The target is a Roadblock/LAMTOR2 domain-containing protein from the TACK group of archaea: MLSAEEVKKLDEACDKLVEHPKVRFAGVINDRGNMVAGDIKTGIKLYDTDARRKMRFNELVLEHSMRKEDDEILGSISFIASKREKVLMISIPMGEHLIIISAEPDSSVSEITGLCGKLFGL

The starting design is a 66-residue minibinder: MKSVKETMENLLEEYKEYLNPEELEKVQKPLDEFKSAPPSQSSPRWRAAYDFYILIDDVIRENDLR

This is the structural model for those sequences.
Amino acid sequence: MLSAEEVKKLDEACDKLVEHPKVRFAGVINDRGNMVAGDIKTGIKLYDTDARRKMRFNELVLEHSMRKEDDEILGSISFIASKREKVLMISIPMGEHLIIISAEPDSSVSEITGLCGKLFGL
Amino acid sequence: MKSVKETMENLLEEYKEYLNPEELEKVQKPLDEFKSAPPSQSSPRWRAAYDFYILIDDVIRENDLR
Repeated sequence: MLSAEEVKKLDEACDKLVEHPKVRFAGVINDRGNMVAGDIKTGIKLYDTDARRKMRFNELVLEHSMRKEDDEILGSISFIASKREKVLMISIPMGEHLIIISAEPDSSVSEITGLCGKLFGL
Repeated sequence: MKSVKETMENLLEEYKEYLNPEELEKVQKPLDEFKSAPPSQSSPRWRAAYDFYILIDDVIRENDLR
């Protein structure tokens, strides 16, 4: 359970990340797929309903947990990115949480993950 | 991050109230297959985990349409 101060810091980091012109969404989810911090950029159309969005978060949690089984051989995960015609999705592990970012498909993964590292202290 | 087993169990706990007994049996099968698969054979374990996820996703989408 995150403290109110920890949530505030995460919210502030998400807010700064969404200031990037290419970032549509930045949020933090727990290991149950529930969003504990973050916001959506005003005026950006959501692609998913709330139920589908929650299940997409659950899929990301499961994916990270499965890939983490290779950590002894491959080292820890820095991020997972999926680039699609309409969106770039990035998920970054942070303890028991995931930072979830959606961005314009032509965004630079290295620029966004670098910014995320600075903002969340990674 | 929690283990794959814990993640699957948390997902089931989250959604089990939306599952009837037949649906519960269907999702329990790939969870049991995951638990019984040898750790040295990652492909059967990952397939079971994906089957588990797909079955829950299908039920959730079906309930959203009810």

The site is mostly a helical stretch of the target, from A51 to D70. It offers the hydrophobic side chains of M55, L62 and M66, flanked by positive R52 and K54 at one end and negative E69 and D70 at the other. A nearby target loop adds D31 and R32. The binder meets this surface mainly with its first and third helices.

All structures and changes in binding described here come from computation, not measurement. Each step applies one or more swaps to the reference, meaning the best design so far.

## Step 1: R45K

The binder with R45K is predicted to bind worse, so the starting design remains the reference. R45, in the binder's third helix, forms a salt bridge with target E69. Lysine keeps the charge but lacks arginine's reach and broad hydrogen-bonding tip. That may matter, though the variant cannot be placed reliably enough to tell.

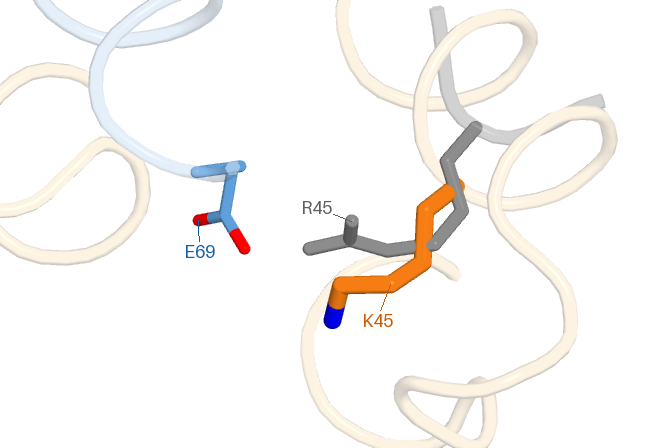
R45K beside target E69, with the old side chain in gray, the new one in orange and the target in blue. Each close-up shows one of several predicted models, with close polar atoms joined by dashes; a bond that most other predictions lack is treated as absent in the text.

## Step 2: V4I+Y15R+D57E+R61N

The calculation disfavors V4I+Y15R+D57E+R61N, and the set is dropped. In the reference, binder V4 rests on target S65, M66 and E69, binder Y15 and D57 lie against target M55, and binder R61 sits near the like-charged target R52. Removing that repulsion looks sensible, while an arginine at 15 could create another near target K54. With no dependable model of the new complex, the blame cannot be assigned.

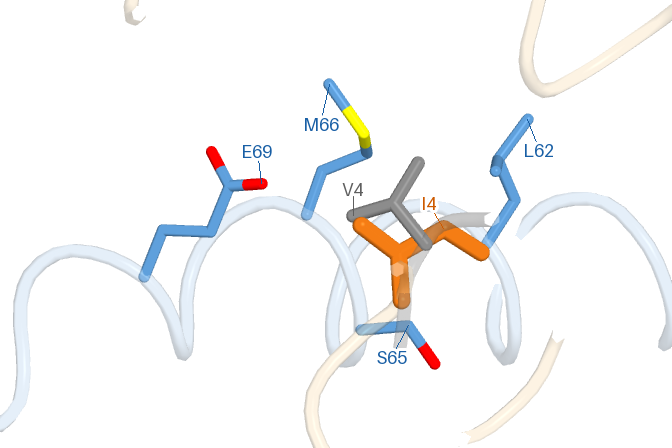
V4I with target L62, S65, M66 and E69.

## Step 3: L11I+D64E

L11I+D64E is expected to enhance affinity, and this design becomes the reference. In the binder's first helix, I11 keeps leucine's contact with target N58 but loses M55. In its third, D64 only grazes target A51, whereas the longer E64 lies against target R52, as binder R61 now does too. Bringing a negative charge toward that arginine is a plausible benefit, but neither swap is tested alone.

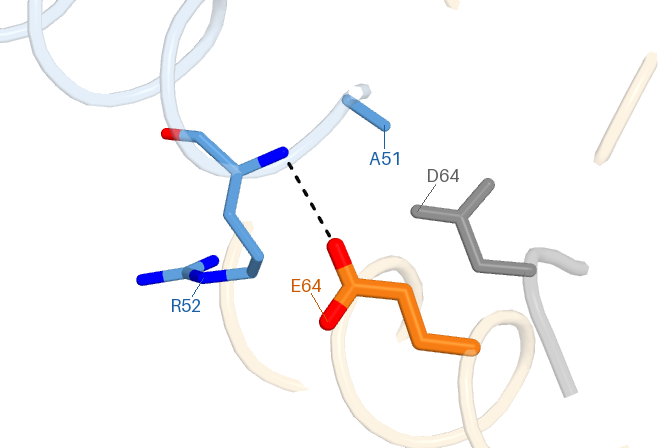
D64E with target A51 and R52.

## Step 4: M8F+N10Q+E14L+F34M

With M8F+N10Q+E14L+F34M, the binder is predicted to bind far worse, and the reference stands. Binder M8 and F34 hardly reach the target beforehand, but N10 hydrogen-bonds to target R32 and E14 forms a salt bridge with target K54. Leucine cannot supply that charge pairing, which makes E14L one suspect. The variant's position on the target is too uncertain to say more.

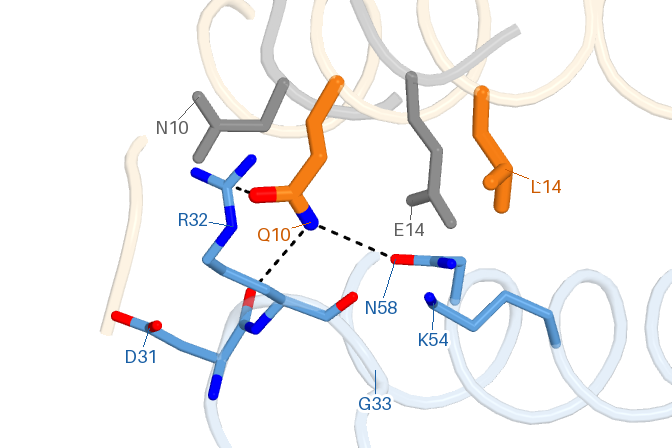
N10Q and E14L near target D31, R32, K54 and N58.

## Step 5: A49F

A49F alone is expected to hurt badly and is discarded. The small A49, in the binder's third helix, just brushes target L62 and M66. Those hydrophobic neighbors might seem to invite a ring, yet the phenylalanine variant yields no trustworthy complex. Most likely there is too little room where the helices meet.

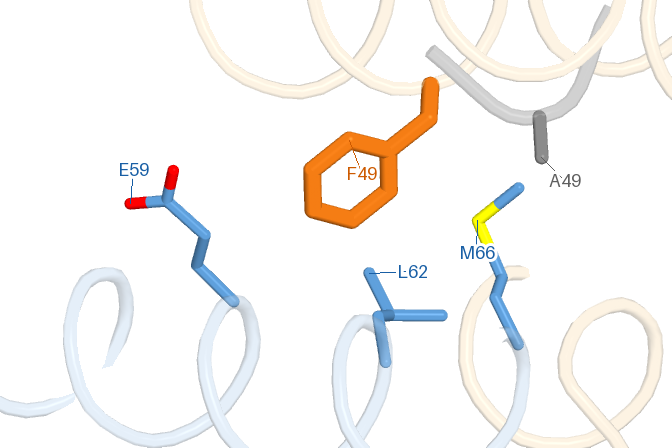
A49F with target E59, L62 and M66.

## Step 6: N10D+Y53F+I56E+I60T

N10D+Y53F+I56E+I60T is strongly disfavored by the calculation, so nothing carries forward. Binder Y53 and I56 both cover target M55 in the reference, and Y53 also hydrogen-bonds to target E59. The swaps remove the tyrosine's hydroxyl and put a charge and a polar threonine where isoleucines were, besides altering the partner of target R32. Spoiling the hydrophobic cover of M55 is a reasonable guess, with no reliable structure to confirm it.

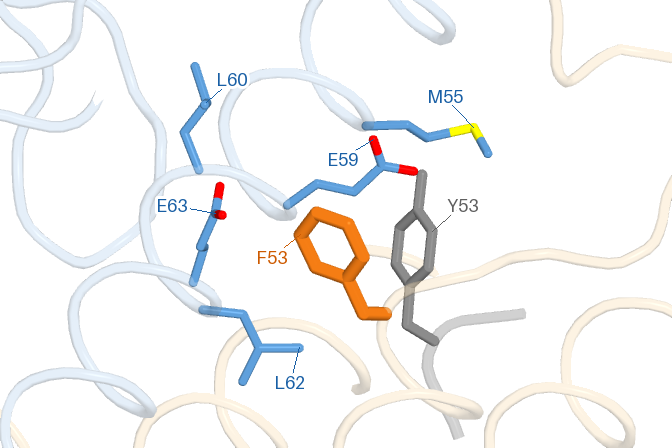
Y53F among target M55, E59, L62 and E63.

## Step 7: Y15F

Y15F is predicted to bind far better and gives a new reference. Y15, in the binder's first helix, touches target M55 and hydrogen-bonds to target N58. Phenylalanine gives up that bond and settles against both K54 and M55. Nearby, binder I11 reaches target L62 and binder E14 gains a salt bridge with target R32, while binder R61 slips off target R52.

The only chemical difference is a hydroxyl. Its hydrogen bond may not repay the cost of leaving water, or it may hold the ring in a poorer position.

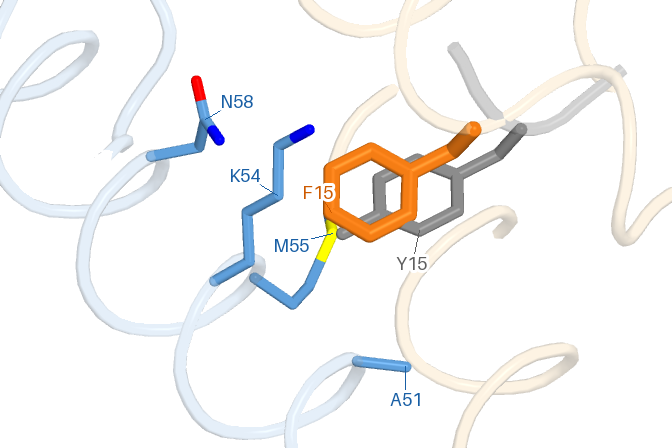
Y15F with target A51, K54, M55 and N58.

## Step 8: N10F+F15M

N10F+F15M leaves predicted binding about the same, and the reference is kept. Binder F10 trades asparagine's hydrogen bond to target R32 for packing across D31 and R32. Binder M15 holds on to target K54 and M55 and adds A51. A flexible hydrophobic side chain seems workable at 15, although a gain from one swap could be hiding a loss from the other.

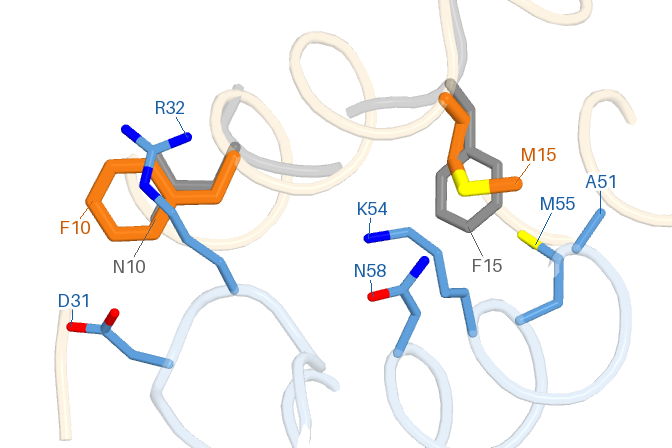
F15M and N10F with target D31, R32, A51, K54 and M55.

## Step 9: E14D

E14D is expected to help, and it joins the reference. This first-helix acid bridges target R32 and K54 before and after, though the shorter aspartate no longer lies along R32. Binder F15 gains target A51, while binder I11 loses target L62 and binder Y53 loses its hydrogen bond to target E59. That mixed exchange does not clearly explain the gain. Perhaps a shorter side chain sacrifices less freedom to make the same salt bridges.

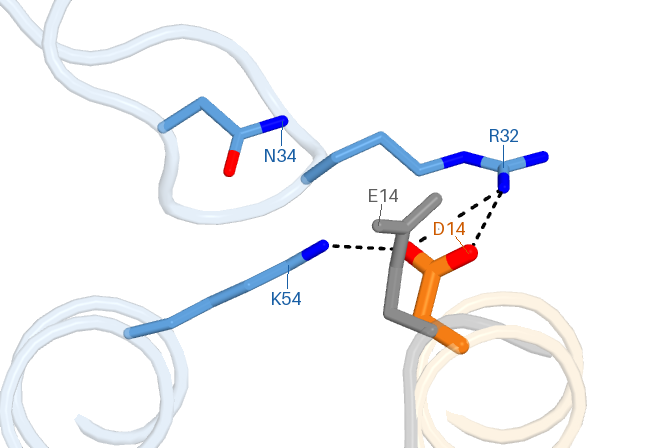
E14D with target R32, N34 and K54.

## Step 10: V4P+S42K+I60V+R61K

The calculation favors V4P+S42K+I60V+R61K, and all four swaps carry forward. Binder P4 keeps valine's contacts with target S65, M66 and E69, and sits at the start of the first helix, where proline is usually comfortable. In the binder's third helix, K42 forms a salt bridge with target D70 where serine had no lasting partner. V60 adds target M55 to A51 and R52, and K61 avoids arginine's close approach to the positive target R56.

Binder M8 and F34 also settle onto target L62 and M66, respectively. Better charge matching and closer packing could both contribute, and no single swap can take the credit.

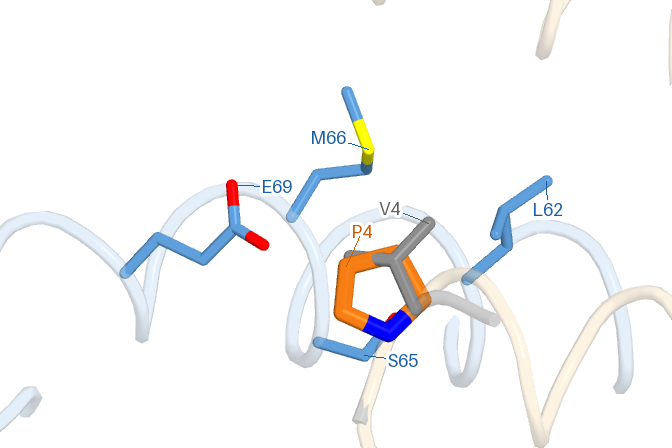
V4P with target L62, S65, M66 and E69.

## Step 11: I56F

I56F is expected to reduce affinity sharply and is not kept. Either side chain at this third-helix position touches target M55. With the ring present, however, binder Y18 loses target A51, binder W46 loses target E63, and binder K61 comes near the like-charged target R52. These scattered changes suggest that the extra bulk shifts how the whole binder sits.

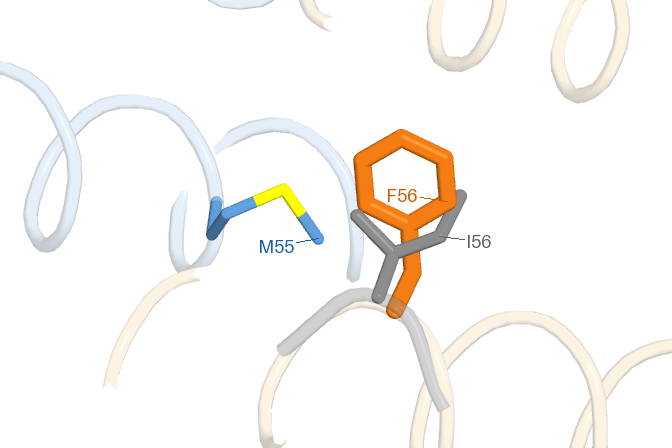
I56F beside target M55.

## Step 12: F34K+D57E

The pair F34K+D57E is predicted to bind much worse, leaving the reference in place. F34, in the binder's second helix, rests on target M66, whereas lysine finds no stable partner. Binder E57 only skims target M55 and R56, little more than aspartate does. The salt bridge from binder K42 to target D70 also goes, as does binder V60's contact with target M55. Lost hydrophobic packing is a likely cost, though either swap could be responsible.

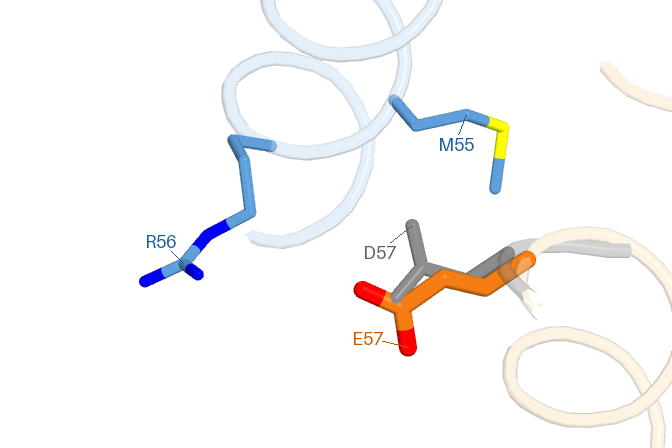
D57E with target M55 and R56.

## Step 13: K2I+E13F+V60F+K61L

K2I+E13F+V60F+K61L is expected to hurt, and the set is dropped. It removes the salt bridges from binder K2 to target D31 and from binder E13 to target R32, and binder N10 loses its hydrogen bond to R32 as well. Binder F60 and L61 reach only the target residues their predecessors did. The added hydrophobic surface apparently fails to make up for the polar contacts lost at the target loop.

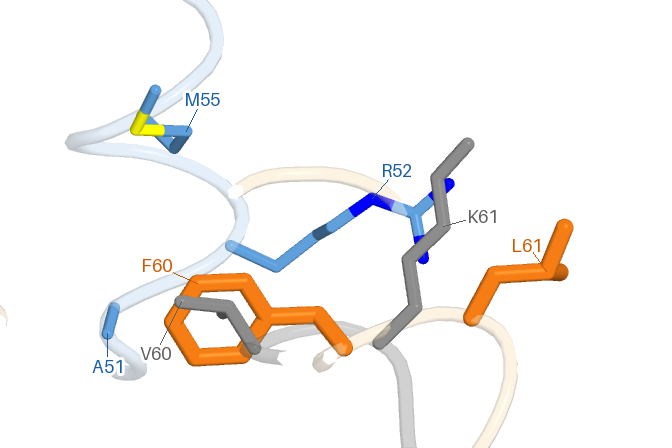
V60F and K61L with target A51, R52 and M55.

## Step 14: N10D

N10D makes essentially no difference to predicted affinity, so the reference keeps asparagine. In the binder's first helix, aspartate turns the hydrogen bond with target R32 into a salt bridge. Meanwhile binder K2 and K61 come close to the like charges of target R32 and R52, which may offset any gain. R32 also already pairs with binder E13 and D14, so another acid may have little to add.

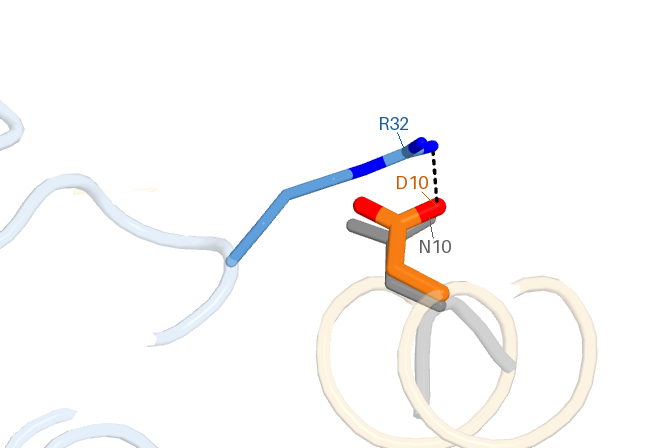
N10D beside target R32.

## Step 15: F15N+F34Y+D57Q+E64L

The calculation heavily disfavors F15N+F34Y+D57Q+E64L, and none of it is kept. Binder F15 spans target A51, K54 and M55, while asparagine scarcely reaches M55. Binder Y34 exchanges packing on target M66 for a hydrogen bond to E69, and binder L64 touches target A51 but forfeits the salt bridge with R52. Binder Q57 remains peripheral. Several well-matched contacts vanish together, so the loss may well be shared.

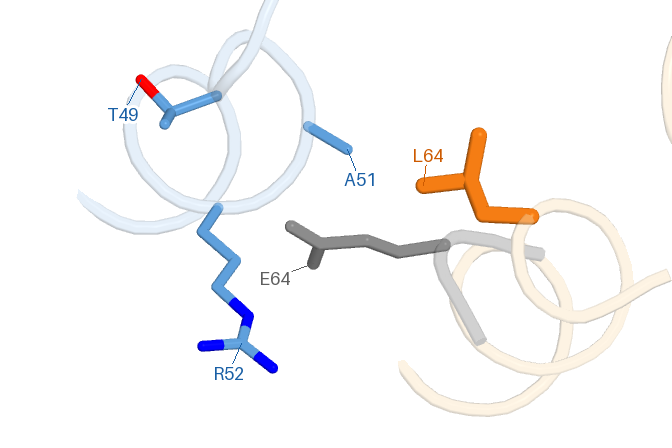
E64L with target T49, A51 and R52.

## Step 16: D14E

Restoring glutamate with D14E is expected to reduce affinity, so aspartate stays. Binder E14 still forms salt bridges with target R32 and K54, and even adds packing against R32. The contacts do not account for the result, but it agrees with step 9: the shorter acid is preferred in both backgrounds.

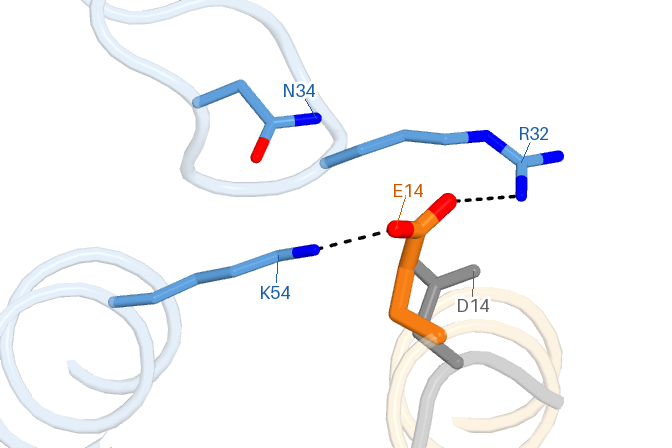
D14E with target R32, N34 and K54.

## Step 17: M8Y+F15I+Y53N+D57W

M8Y+F15I+Y53N+D57W is predicted to bind far worse, and the reference holds. Binder Y8 keeps methionine's contact with target L62, and binder W57 spreads over target R52, M55 and E59, well beyond aspartate's reach. But I15 has no steady hold on the target, and binder N53 loses tyrosine's packing and backbone hydrogen bond with target M55. The new tryptophan seemingly cannot replace the rings at 15 and 53.

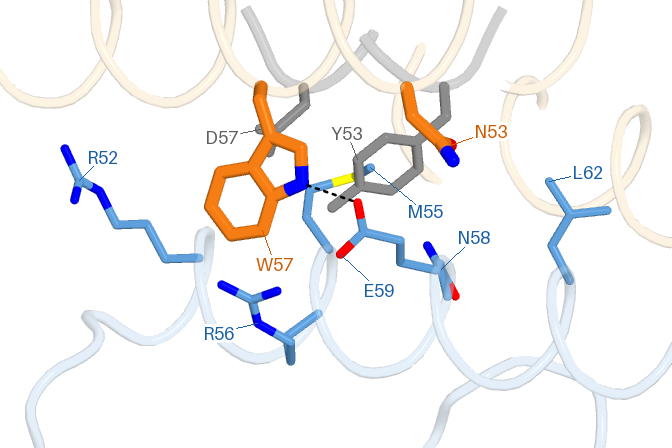
Y53N and D57W with target R52, M55, R56 and E59.

## Step 18: F15Y

F15Y is expected to hurt, and phenylalanine is retained. With the hydroxyl back, the binder's ring touches target M55 but leaves A51 and K54. Binder D14, Y18 and V60 also lose their packing against target K54, A51 and R52, respectively. As in step 7, this patch appears to suit a wholly nonpolar ring.

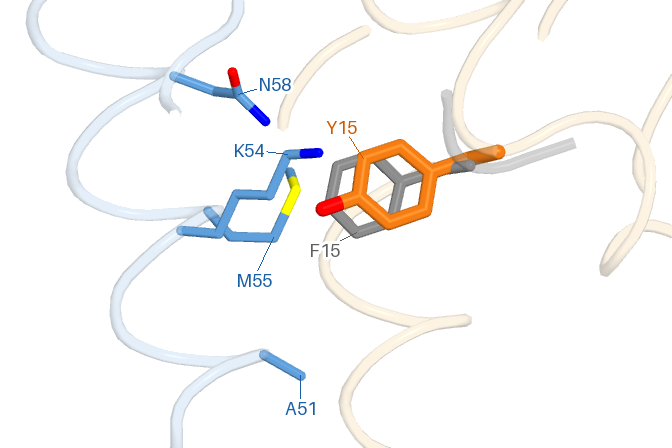
F15Y with target A51, K54, M55 and N58.

## What this target wants

The best design is the one from step 10. It carries V4P+L11I+E14D+Y15F+S42K+I60V+R61K+D64E and is predicted to bind far better than the start, with a confidently modelled interface.

Its sequence is: MKSPKETMENILEDFKEYLNPEELEKVQKPLDEFKSAPPSQKSPRWRAAYDFYILIDDVVKENELR

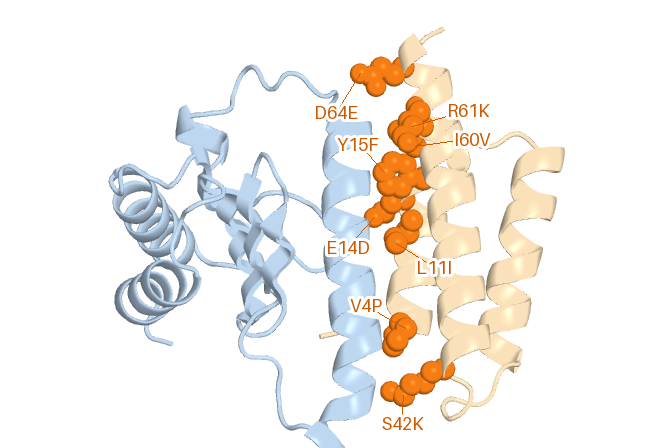
The final complex, with the target in pale blue, the binder in pale orange and side chains that differ from the start as orange spheres.

The predictions favor a closely fitted hydrophobic center. Binder F15, Y53, I56 and V60 surround target M55, while binder P4, F34, W46 and A49 gather around target M66, and binder T7 and M8 cover target L62. Single swaps give the clearest guidance: phenylalanine over tyrosine at 15, and alanine at 49 and isoleucine at 56 over a bulky ring.

Around that center, they favor complementary charges. On the binder, that means aspartate rather than glutamate at 14 for target R32 and K54, and arginine rather than lysine at 45 for target E69. Binder K2, E13, K42 and E64 pair with target D31, R32, D70 and R52, respectively, although their support comes only from combined swaps. Binder position 10 is more forgiving, accepting asparagine or aspartate about equally.

The calculations argue against crowding the center and, less directly, against making its side chains polar or trading the outer salt bridges for hydrophobic residues. An extra hydrogen bond or salt bridge does not by itself improve predicted binding here, so the fit of the side chain that makes it deserves as much attention.